Our target is an Imm50 family immunity protein from Pseudomonas. The site takes in a helix near its N-terminus, the surrounding loops and a stretch of strand near its C-terminus.

Here is the target: MSVVRFMNPQALTAMYDEIPSFVGAEVLEVVFKQDGPSIFVRFMTKEKPLKKPSRWPSVYDVVHVQISFGAVEVLSFSKWGRGNIVLETSGFLLDGREGLRLNFENQCRLEFSYDWARVESINYGLIGEP

And here is the starting binder, an antibody Fv: VH: QVQLVQSGAEVKKPGSSVKVSCKASGYSFNKDAMHWVRQAPGQGLEWMGEILPNIDFTDYNQRFKGRVTITADESTSTAYMELSSLRSEDTAVYYCARQINRPYYFDIIWGQGTLVTVSS VL: DIVMTQTPLSLSVTPGQPASISCRSSQSLYRKNVETSLHWYLQKPGQSPQLLIYEVSKRFSGVPDRFSGSGSGTDFTLKISRVEAEDVGVYYCMQGTYPPYTFGQGTKLEIK

This is the structural model for those sequences.
């Protein structure tokens, strides 16, 4: 996601040093909210941080990152299914607004323009647990 | 809109610890970074560390060699900074500072400061 | 650690005259796709620091337009086009791009 300019980039750079690409991550949910309008995306990545929070266990499987985008206009959303693994993240400009395109291995595509992006949460996870 | 109210001045003996509180008003306490900064008498500002409550992450200035512990209590909207093994050179005003990042709004709001005097 | 060096450390200015404060970092504060967290604060006598300029050049709400910030990489400047009596205090630059975050030494501004 290095193509996205976050309003709170420290939430990622404090742990990862650089903003992760999230290529190979799985998107577990996408939530569209009328308020904003906004989109919330939850990524599950195997990319482990350089500095983990002290309360995290020394052994864990994945990291869950929730990102929100505000003042969005959805341009396309198709073929959402099982195993939405990020193949490519692309930034673009449309009428002076920033846009994000997510292409997935299962041919899912999510494309929208936005005014701002925010890191909402970062948590560890264990594969096979809720 | 947002205010930070710190605990009162303290006088401490060398070798003891001090814990300064910083109570934030506002409903978004866990979404904003909290920093701790100190200022010795007649001196400049020194960053001590930060907490990012939404990800339970802390980072410290290594100059304090593990003597600083920063915590937060979301239920009371209060951040804490504890400095242990106090020395006379730790005499300073200790500030909390809240970094606010919102759509189209950035601010850094400082508490009123807490004087900690370490007397031998 | 990134050392922030302010010059001058002291300024004495006739009201209505311009003032300029330099802040230099020991390493570049550039970070790809991250706003440069170079901030300017004013600490008036007996008060907590207050934000003037954030992210190099952005004026905080309510700060007069006679204050401006500029710079990139390692060299940053705060300018006051016309100094007023209320501008007295100590000015600090601060970098929040690379931990540990660091402040300049401060520049004391006085009125002649």
């Amino acid at each position: 996601m290095s193509v996205v300019r976050f309003m709170n980039p420290q939430a990622l750079t404090a742990m990862y040093d650089e903003i992760p690409s999230f290529v190979g991550a799985e998107v577990l949910e996408v939530v569209f909210k009328q308020d904003g309008p906004s989109i919330f995306v939850r990524f599950m990545t195997k990319e482990k941080p350089l500095k983990k929070p002290s309360r995290w266990p020394s052994v864990y499987d994945v990291v869950h990152v929730q990102i929100s985008f505000g003042a969005v206009e959805v341009l396309s959303f198709s073929k959402w299914g099982r195993g939405n693994i990020v193949l490519e993240t692309s930034g673009f400009l449309l009428d002076g607004r920033e846009g994000l395109r997510l292409n997935f291995e299962n041919q899912c595509r999510l494309e929208f323009s936005y005014d701002w992006a925010r890191v909402e949460s970062i948590n560890y996870g264990l594969i096979g647990e809720p | 809109q947002v205010q930070l109210v710190q605990s009162g001045a303290e006088v401490k003996k060398p070798g003891s610890s001090v814990k300064v509180s910083c109570k934030a008003s506002g409903y978004s306490f866990n979404k904003d970074a909290m920093h701790w900064v100190r200022q010795a008498p007649g001196q400049g500002l020194e960053w001590m560390g930060e907490i990012l409550p939404n990800i339970d992450f802390t980072d410290y200035n290594q100059r304090f060699k593990g003597r600083v512990t920063i915590t937060a209590d979301e239920s009371t909207s209060t951040a804490y900074m504890e400095l242990s093994s106090l020395r006379s050179e730790d005499t300073a005003v200790y500030y909390c500072a809240r970094q606010i990042n919102r759509p189209y709004y950035f601010d850094i709001i400082w508490g009123q400061g807490t004087l900690v005097t370490v007397s031998s | 650690d990134i050392v922030m060096t302010q010059t001058p450390l002291s300024l004495s200015v006739t009201p209505g005259q311009p003032a300029s404060i330099s802040c230099r970092s020991s390493q570049s504060l550039y970070r790809k796709n991250v706003e440069t967290s170079l901030h300017w604060y004013l600490q008036k006598p007996g008060q907590s620091p207050q934000l003037l300029i954030y992210e190099v050049s952005k004026r905080f709400s309510g700060v007069p337009d006679r204050f401006s910030g500029s710079g990139s990489g390692t060299d940053f400047t705060l300018k006051i086009s016309r100094v007023e009596a209320e501008d007295v205090g100590v000015y600090y630059c601060m970098q929040g791009t690379y931990p540990p975050y660091t402040f300049g030494q401060g520049t004391k501004l006085e009125i002649k």

Binder residues are marked HC or LC, for heavy or light chain, and numbered sequentially along each chain. At the outset, CDR-H2 lies against the helix, CDR-H3 meets target M7, D115 and W116, and CDR-L1 reaches from target S2 to D17. Every structure and outcome here is a computer prediction, not a measurement. Each variant is compared with its parent, the best design so far.

We begin with HC N54->R and HC P103->M, a pair predicted to underperform the parent by a wide margin. In the parent, HC N54 hydrogen-bonds to the backbone of target E120, and HC P103 rests against target M7 and W116. The variant cannot be placed reliably on the target. Longer side chains may crowd the interface, or CDR-H3 may need proline's stiffness, but we cannot tell which substitution is responsible.

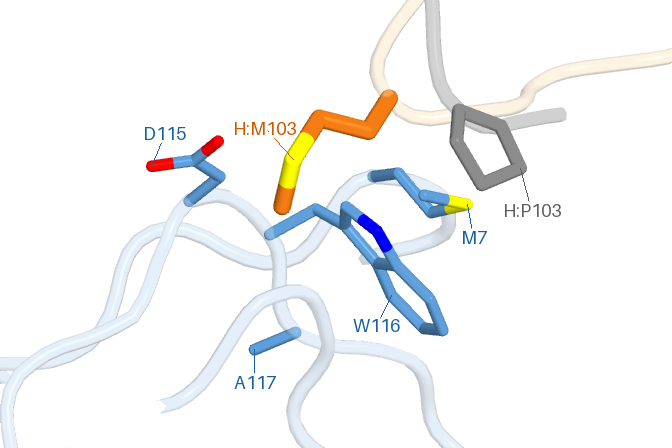
HC P103->M laid onto the parent's pose near target M7 and W116, with the old side chain gray, the new one orange and target residues blue. Only one of the repeated predictions is pictured each time, with dashes for its possible hydrogen bonds; only those that persist from model to model count as bonds in the text.

In this model, HC N101->E with LC P99->S appears to leave the antibody better at binding. In CDR-H3, the glutamate trades a hydrogen bond to the target M7 backbone for packing against N8, while keeping its backbone bond to target R118. In CDR-L3, serine grazes target K51, where proline had no lasting contact. Either could be helping, and both carry forward.

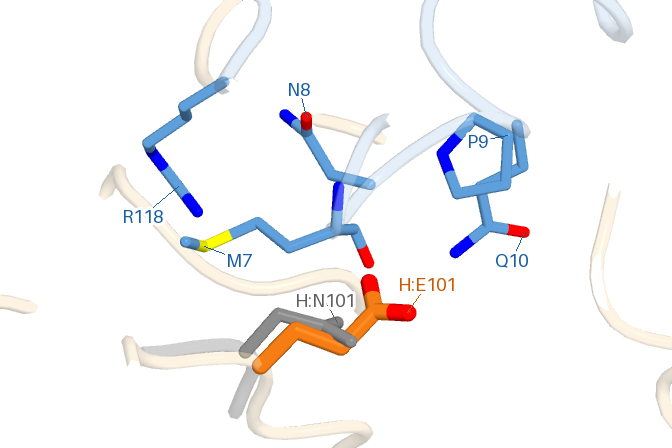
HC N101->E beside target M7, N8 and R118.

The variant with HC L52->W and HC E101->R is predicted to bind far worse. The parent's leucine lies against target Q10 and its glutamate against target N8. With no trustworthy pose for the variant, we can only suspect that the added bulk, or the reversed charge, fits poorly at the start of the helix. The parent stays.

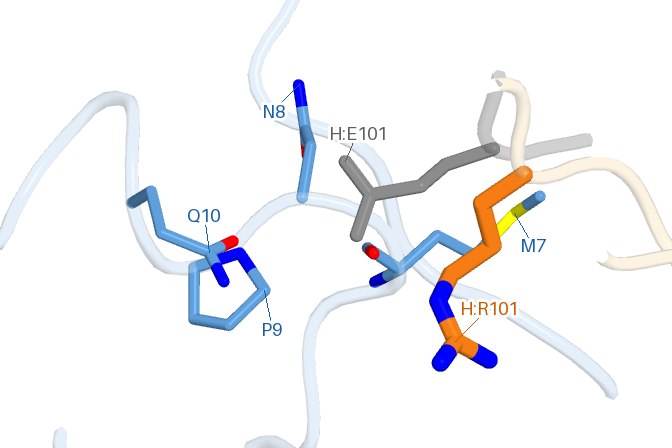
HC E101->R with target M7, N8, P9 and Q10.

Our calculations indicate that HC N54->Y favors complex formation. In the current parent, this CDR-H2 asparagine only skims target N8 and V119 through S121. Tyrosine hydrogen-bonds to target N8 and packs against A11, so its longer reach plausibly bridges a gap, offering both a nonpolar ring and a polar tip. This substitution comes alone, so it earns the credit, and we keep it.

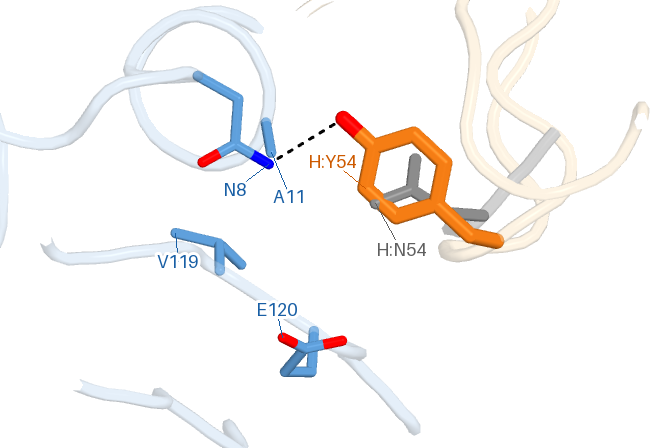
HC N54->Y among target N8, A11, V119 and E120.

With HC A33->T and LC E35->D, the binder's computed hold on the target is stronger. The CDR-H1 threonine brushes target Q10, where alanine made no steady contact. The CDR-L1 aspartate preserves the salt bridge to target R5 and adds packing against it. Perhaps the shorter acid seats the arginine more snugly, though we cannot separate the two effects. Both join the parent.

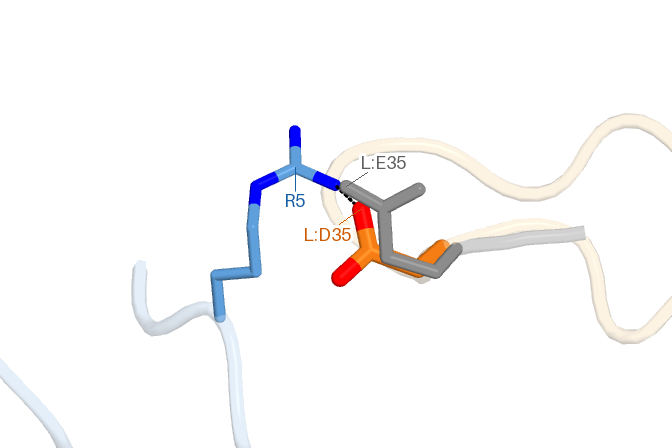
LC E35->D next to target R5.

Next come HC D56->E and LC N33->F, predicted to roughly match the parent. The longer acid retains the salt bridge to target R55 but stops packing against it. Phenylalanine exchanges a hydrogen bond to the target S2 backbone for packing against S2 and V3, and HC F57 picks up target K52. Gains and losses may cancel, and neither substitution is kept.

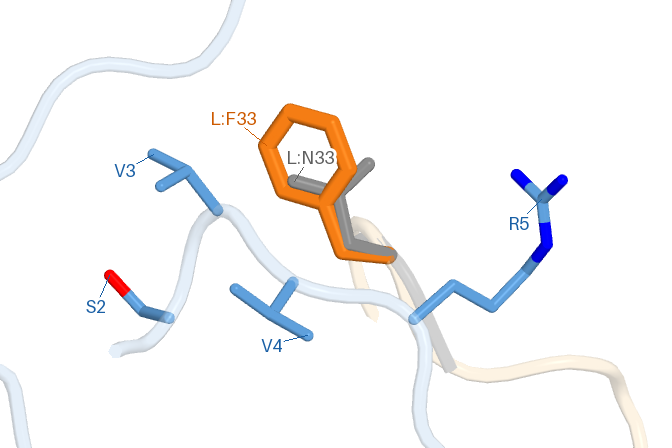
LC N33->F along target S2 through R5.

In the model, HC Y54->P with LC R31->K appears to leave the antibody worse at binding. Proline gives up the tyrosine's contacts with target N8 and A11, and neighboring HC I55 loses target S121. In CDR-L1, lysine still bonds to the target D17 backbone, but lacks arginine's salt bridge to D17 and its packing against T13. Both losses probably matter, and we stay with the parent.

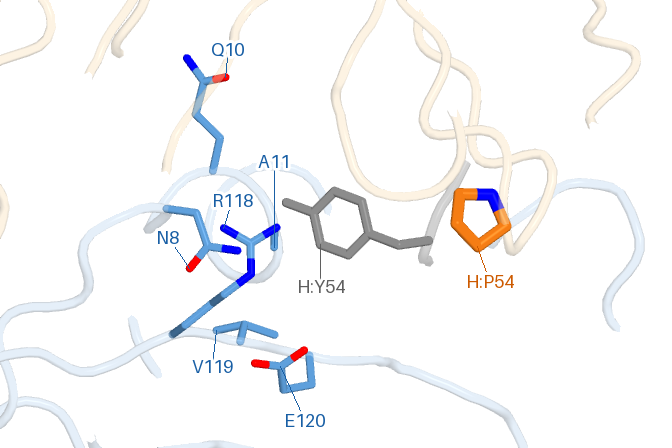
HC Y54->P near target N8, A11 and E120.

The variant with HC F57->Y and HC Y104->R is expected to bind worse. The new tyrosine keeps target A14, M15 and K51 and adds a hydrogen bond to the A14 backbone, but loses P53. In CDR-H3, HC Y104 bonds to target D115 and leans on D115 and W116, whereas arginine finds no stable partner. Losing that aromatic contact is a plausible cause, though it is not isolated. We keep neither.

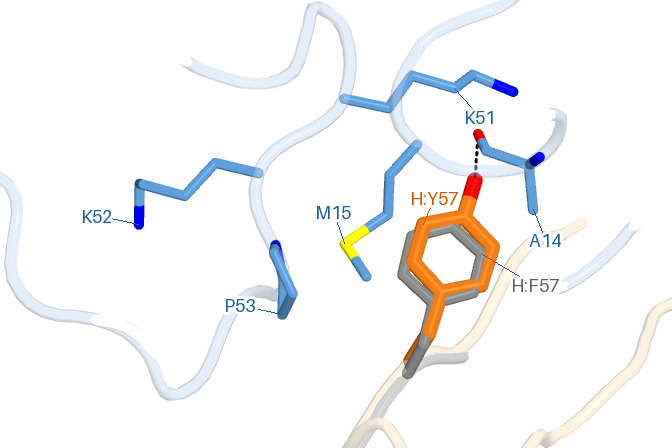
HC F57->Y with target A14, M15, K51 and P53.

The calculations indicate that LC N33->L is about neutral toward complex formation. The hydrogen bond to the target S2 backbone gives way to packing against V3. As with phenylalanine earlier, a nonpolar contact seems able to stand in for a polar one here. The parent is unchanged.

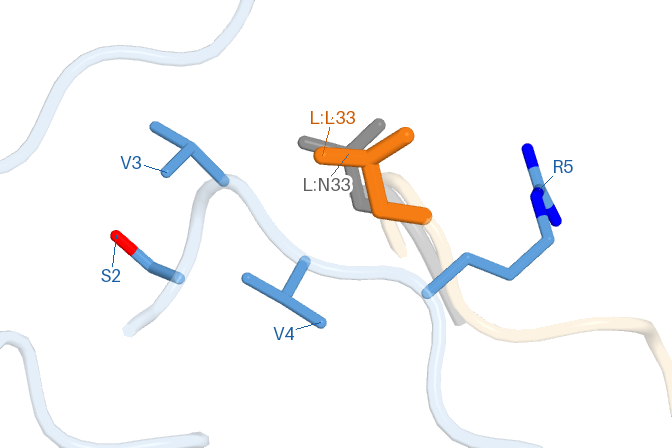
LC N33->L beside target S2 and V3.

With HC D59->L and LC Y101->A, the predicted hold is essentially the same. Leucine gives up the aspartate's packing and salt bridge with target K51 and settles against A14, while HC F57 gains target K52. The CDR-L3 alanine sheds only a glancing contact with target Q10. That salt bridge therefore looks replaceable, at least when new packing is available. Neither substitution carries forward.

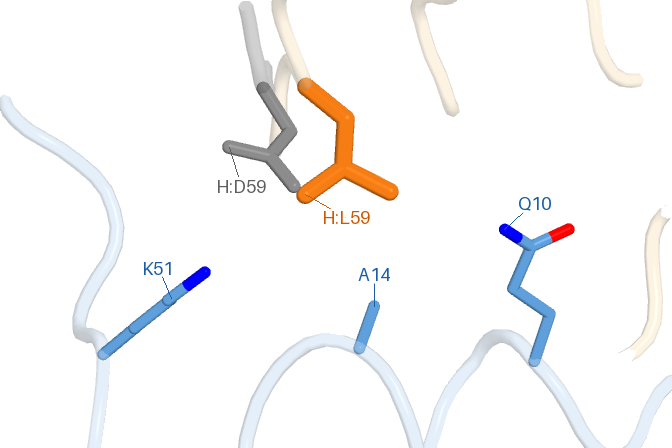
HC D59->L among target Q10, A14 and K51.

Now take HC K31->E with HC P103->V, predicted to fall far short of the parent. Locally, little changes: the CDR-H1 backbone still bonds to target R118, and valine, like proline, touches target M7 and W116. Next door, however, HC Y104 loses its hydrogen bond to target D115 and its packing against D115 and W116. Proline may shape the loop that positions this tyrosine, although the charge reversal could also contribute. We set the pair aside.

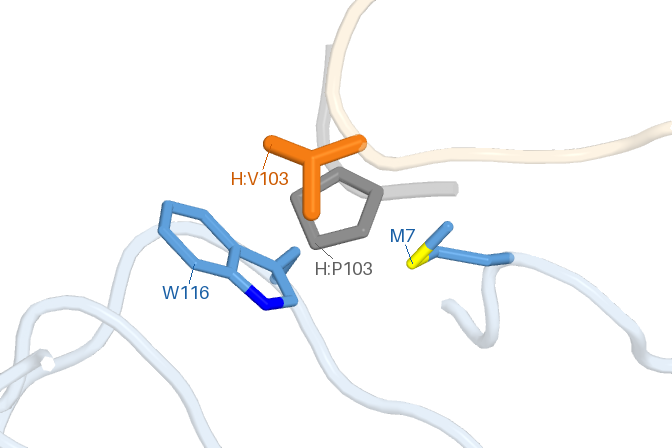
HC P103->V against target M7 and W116.

As modelled, HC I55->N with HC D59->A appears to make the antibody a worse binder. Isoleucine packs against target A11, S121 and I122; asparagine instead meets target P53 and W56 and bonds to the I122 backbone. Alanine loses target K51 and, unlike leucine, offers nothing in exchange. Elsewhere, HC Y54 gains target E120 and S121, and HC F57 gains K52, but HC Y104 stops packing against target D115. The new contacts apparently fail to compensate, so the parent stands.

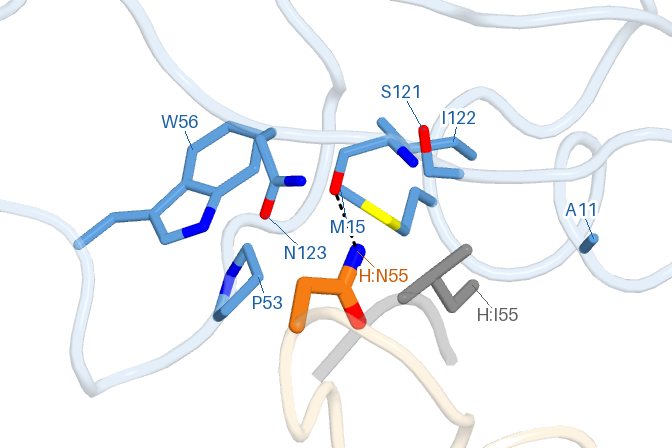
HC I55->N amid target A11, P53, W56, S121 and I122.

The variant with HC R102->F and LC N33->D is predicted to bind worse. Arginine and phenylalanine alike only graze target M7, which explains little. Aspartate touches target S2 without asparagine's hydrogen bond, perhaps because its side chain cannot donate one, although leucine loses that bond harmlessly. HC K31 gains a bond to the target E120 backbone, while packing disappears between HC Y104 and target D115, and between LC D35 and target R5. The cause remains unclear, and we retain the parent.

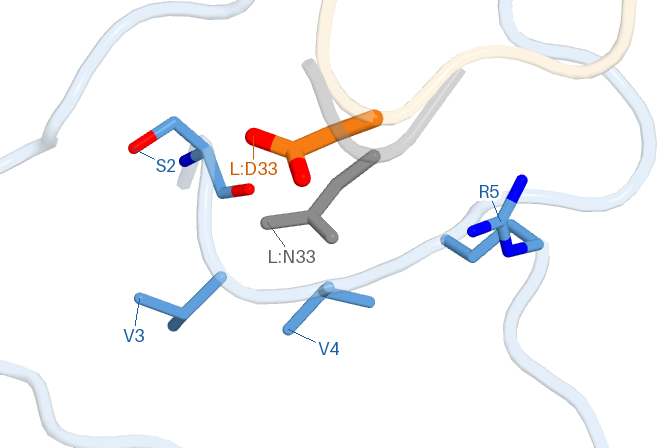
LC N33->D near target S2, V3 and R5.

Our calculations indicate that HC K31->Y makes little difference to complex formation. Tyrosine replaces the backbone bond to target R118 with packing against R118 and E120 and a hydrogen bond to E120. HC F57 gains target K52, while LC D35 loses its packing against target R5. Richer local contacts need not improve the whole interface, and this substitution is not kept.

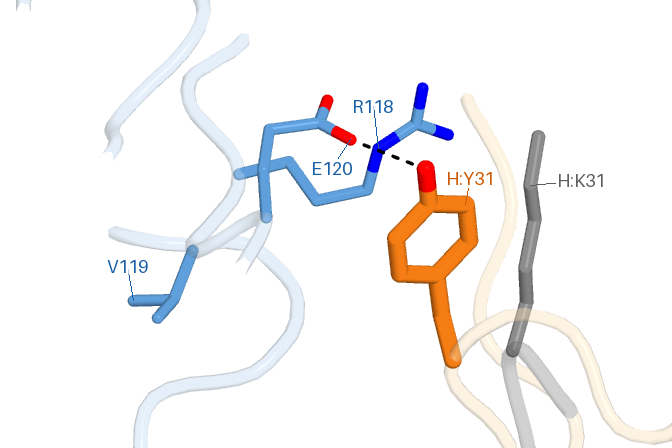
HC K31->Y alongside target R118, V119 and E120.

The best design overall thus carries HC A33->T, HC N54->Y, HC N101->E, LC E35->D and LC P99->S, and is predicted to bind far better than the start, with a confidently modelled interface.

Here is its sequence: VH: QVQLVQSGAEVKKPGSSVKVSCKASGYSFNKDTMHWVRQAPGQGLEWMGEILPYIDFTDYNQRFKGRVTITADESTSTAYMELSSLRSEDTAVYYCARQIERPYYFDIIWGQGTLVTVSS VL: DIVMTQTPLSLSVTPGQPASISCRSSQSLYRKNVDTSLHWYLQKPGQSPQLLIYEVSKRFSGVPDRFSGSGSGTDFTLKISRVEAEDVGVYYCMQGTYSPYTFGQGTKLEIK

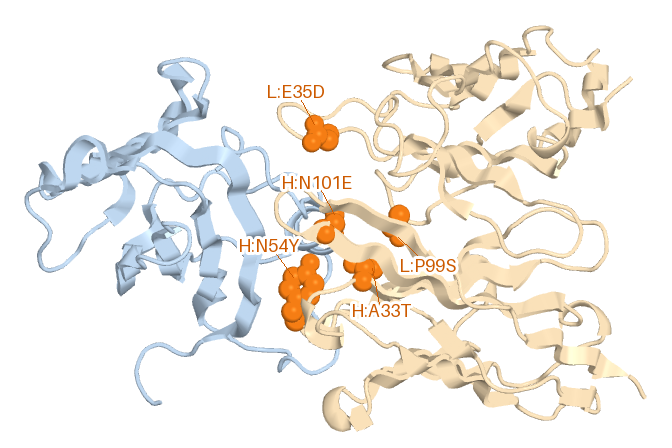
The final complex, with the target pale blue, the binder pale orange and side chains that differ from the start as orange spheres.

So what does this target want? Along its helix, the predictions favor an aromatic and hydrophobic CDR-H2. The clearest case is tyrosine at HC 54, reaching target N8 and A11, with HC L52, I55 and F57 packing around it. In CDR-H3, they favor HC E101 against target N8, and HC P103 with HC Y104 over target M7, D115 and W116. The best design also pairs charges: HC D56 with target R55, LC D35 with target R5, and LC R31 with target D17.

There is latitude for tyrosine at HC 31, leucine at HC 59, and leucine or phenylalanine at LC 33. The cautions come from paired substitutions, so they are less certain: the predictions argue against arginine at HC 54, 101 or 104, tryptophan at HC 52, a polar residue at HC 55, and replacing HC P103. Watch the neighbors of any substitution, too, since every variant seen to loosen HC Y104 is predicted to bind worse.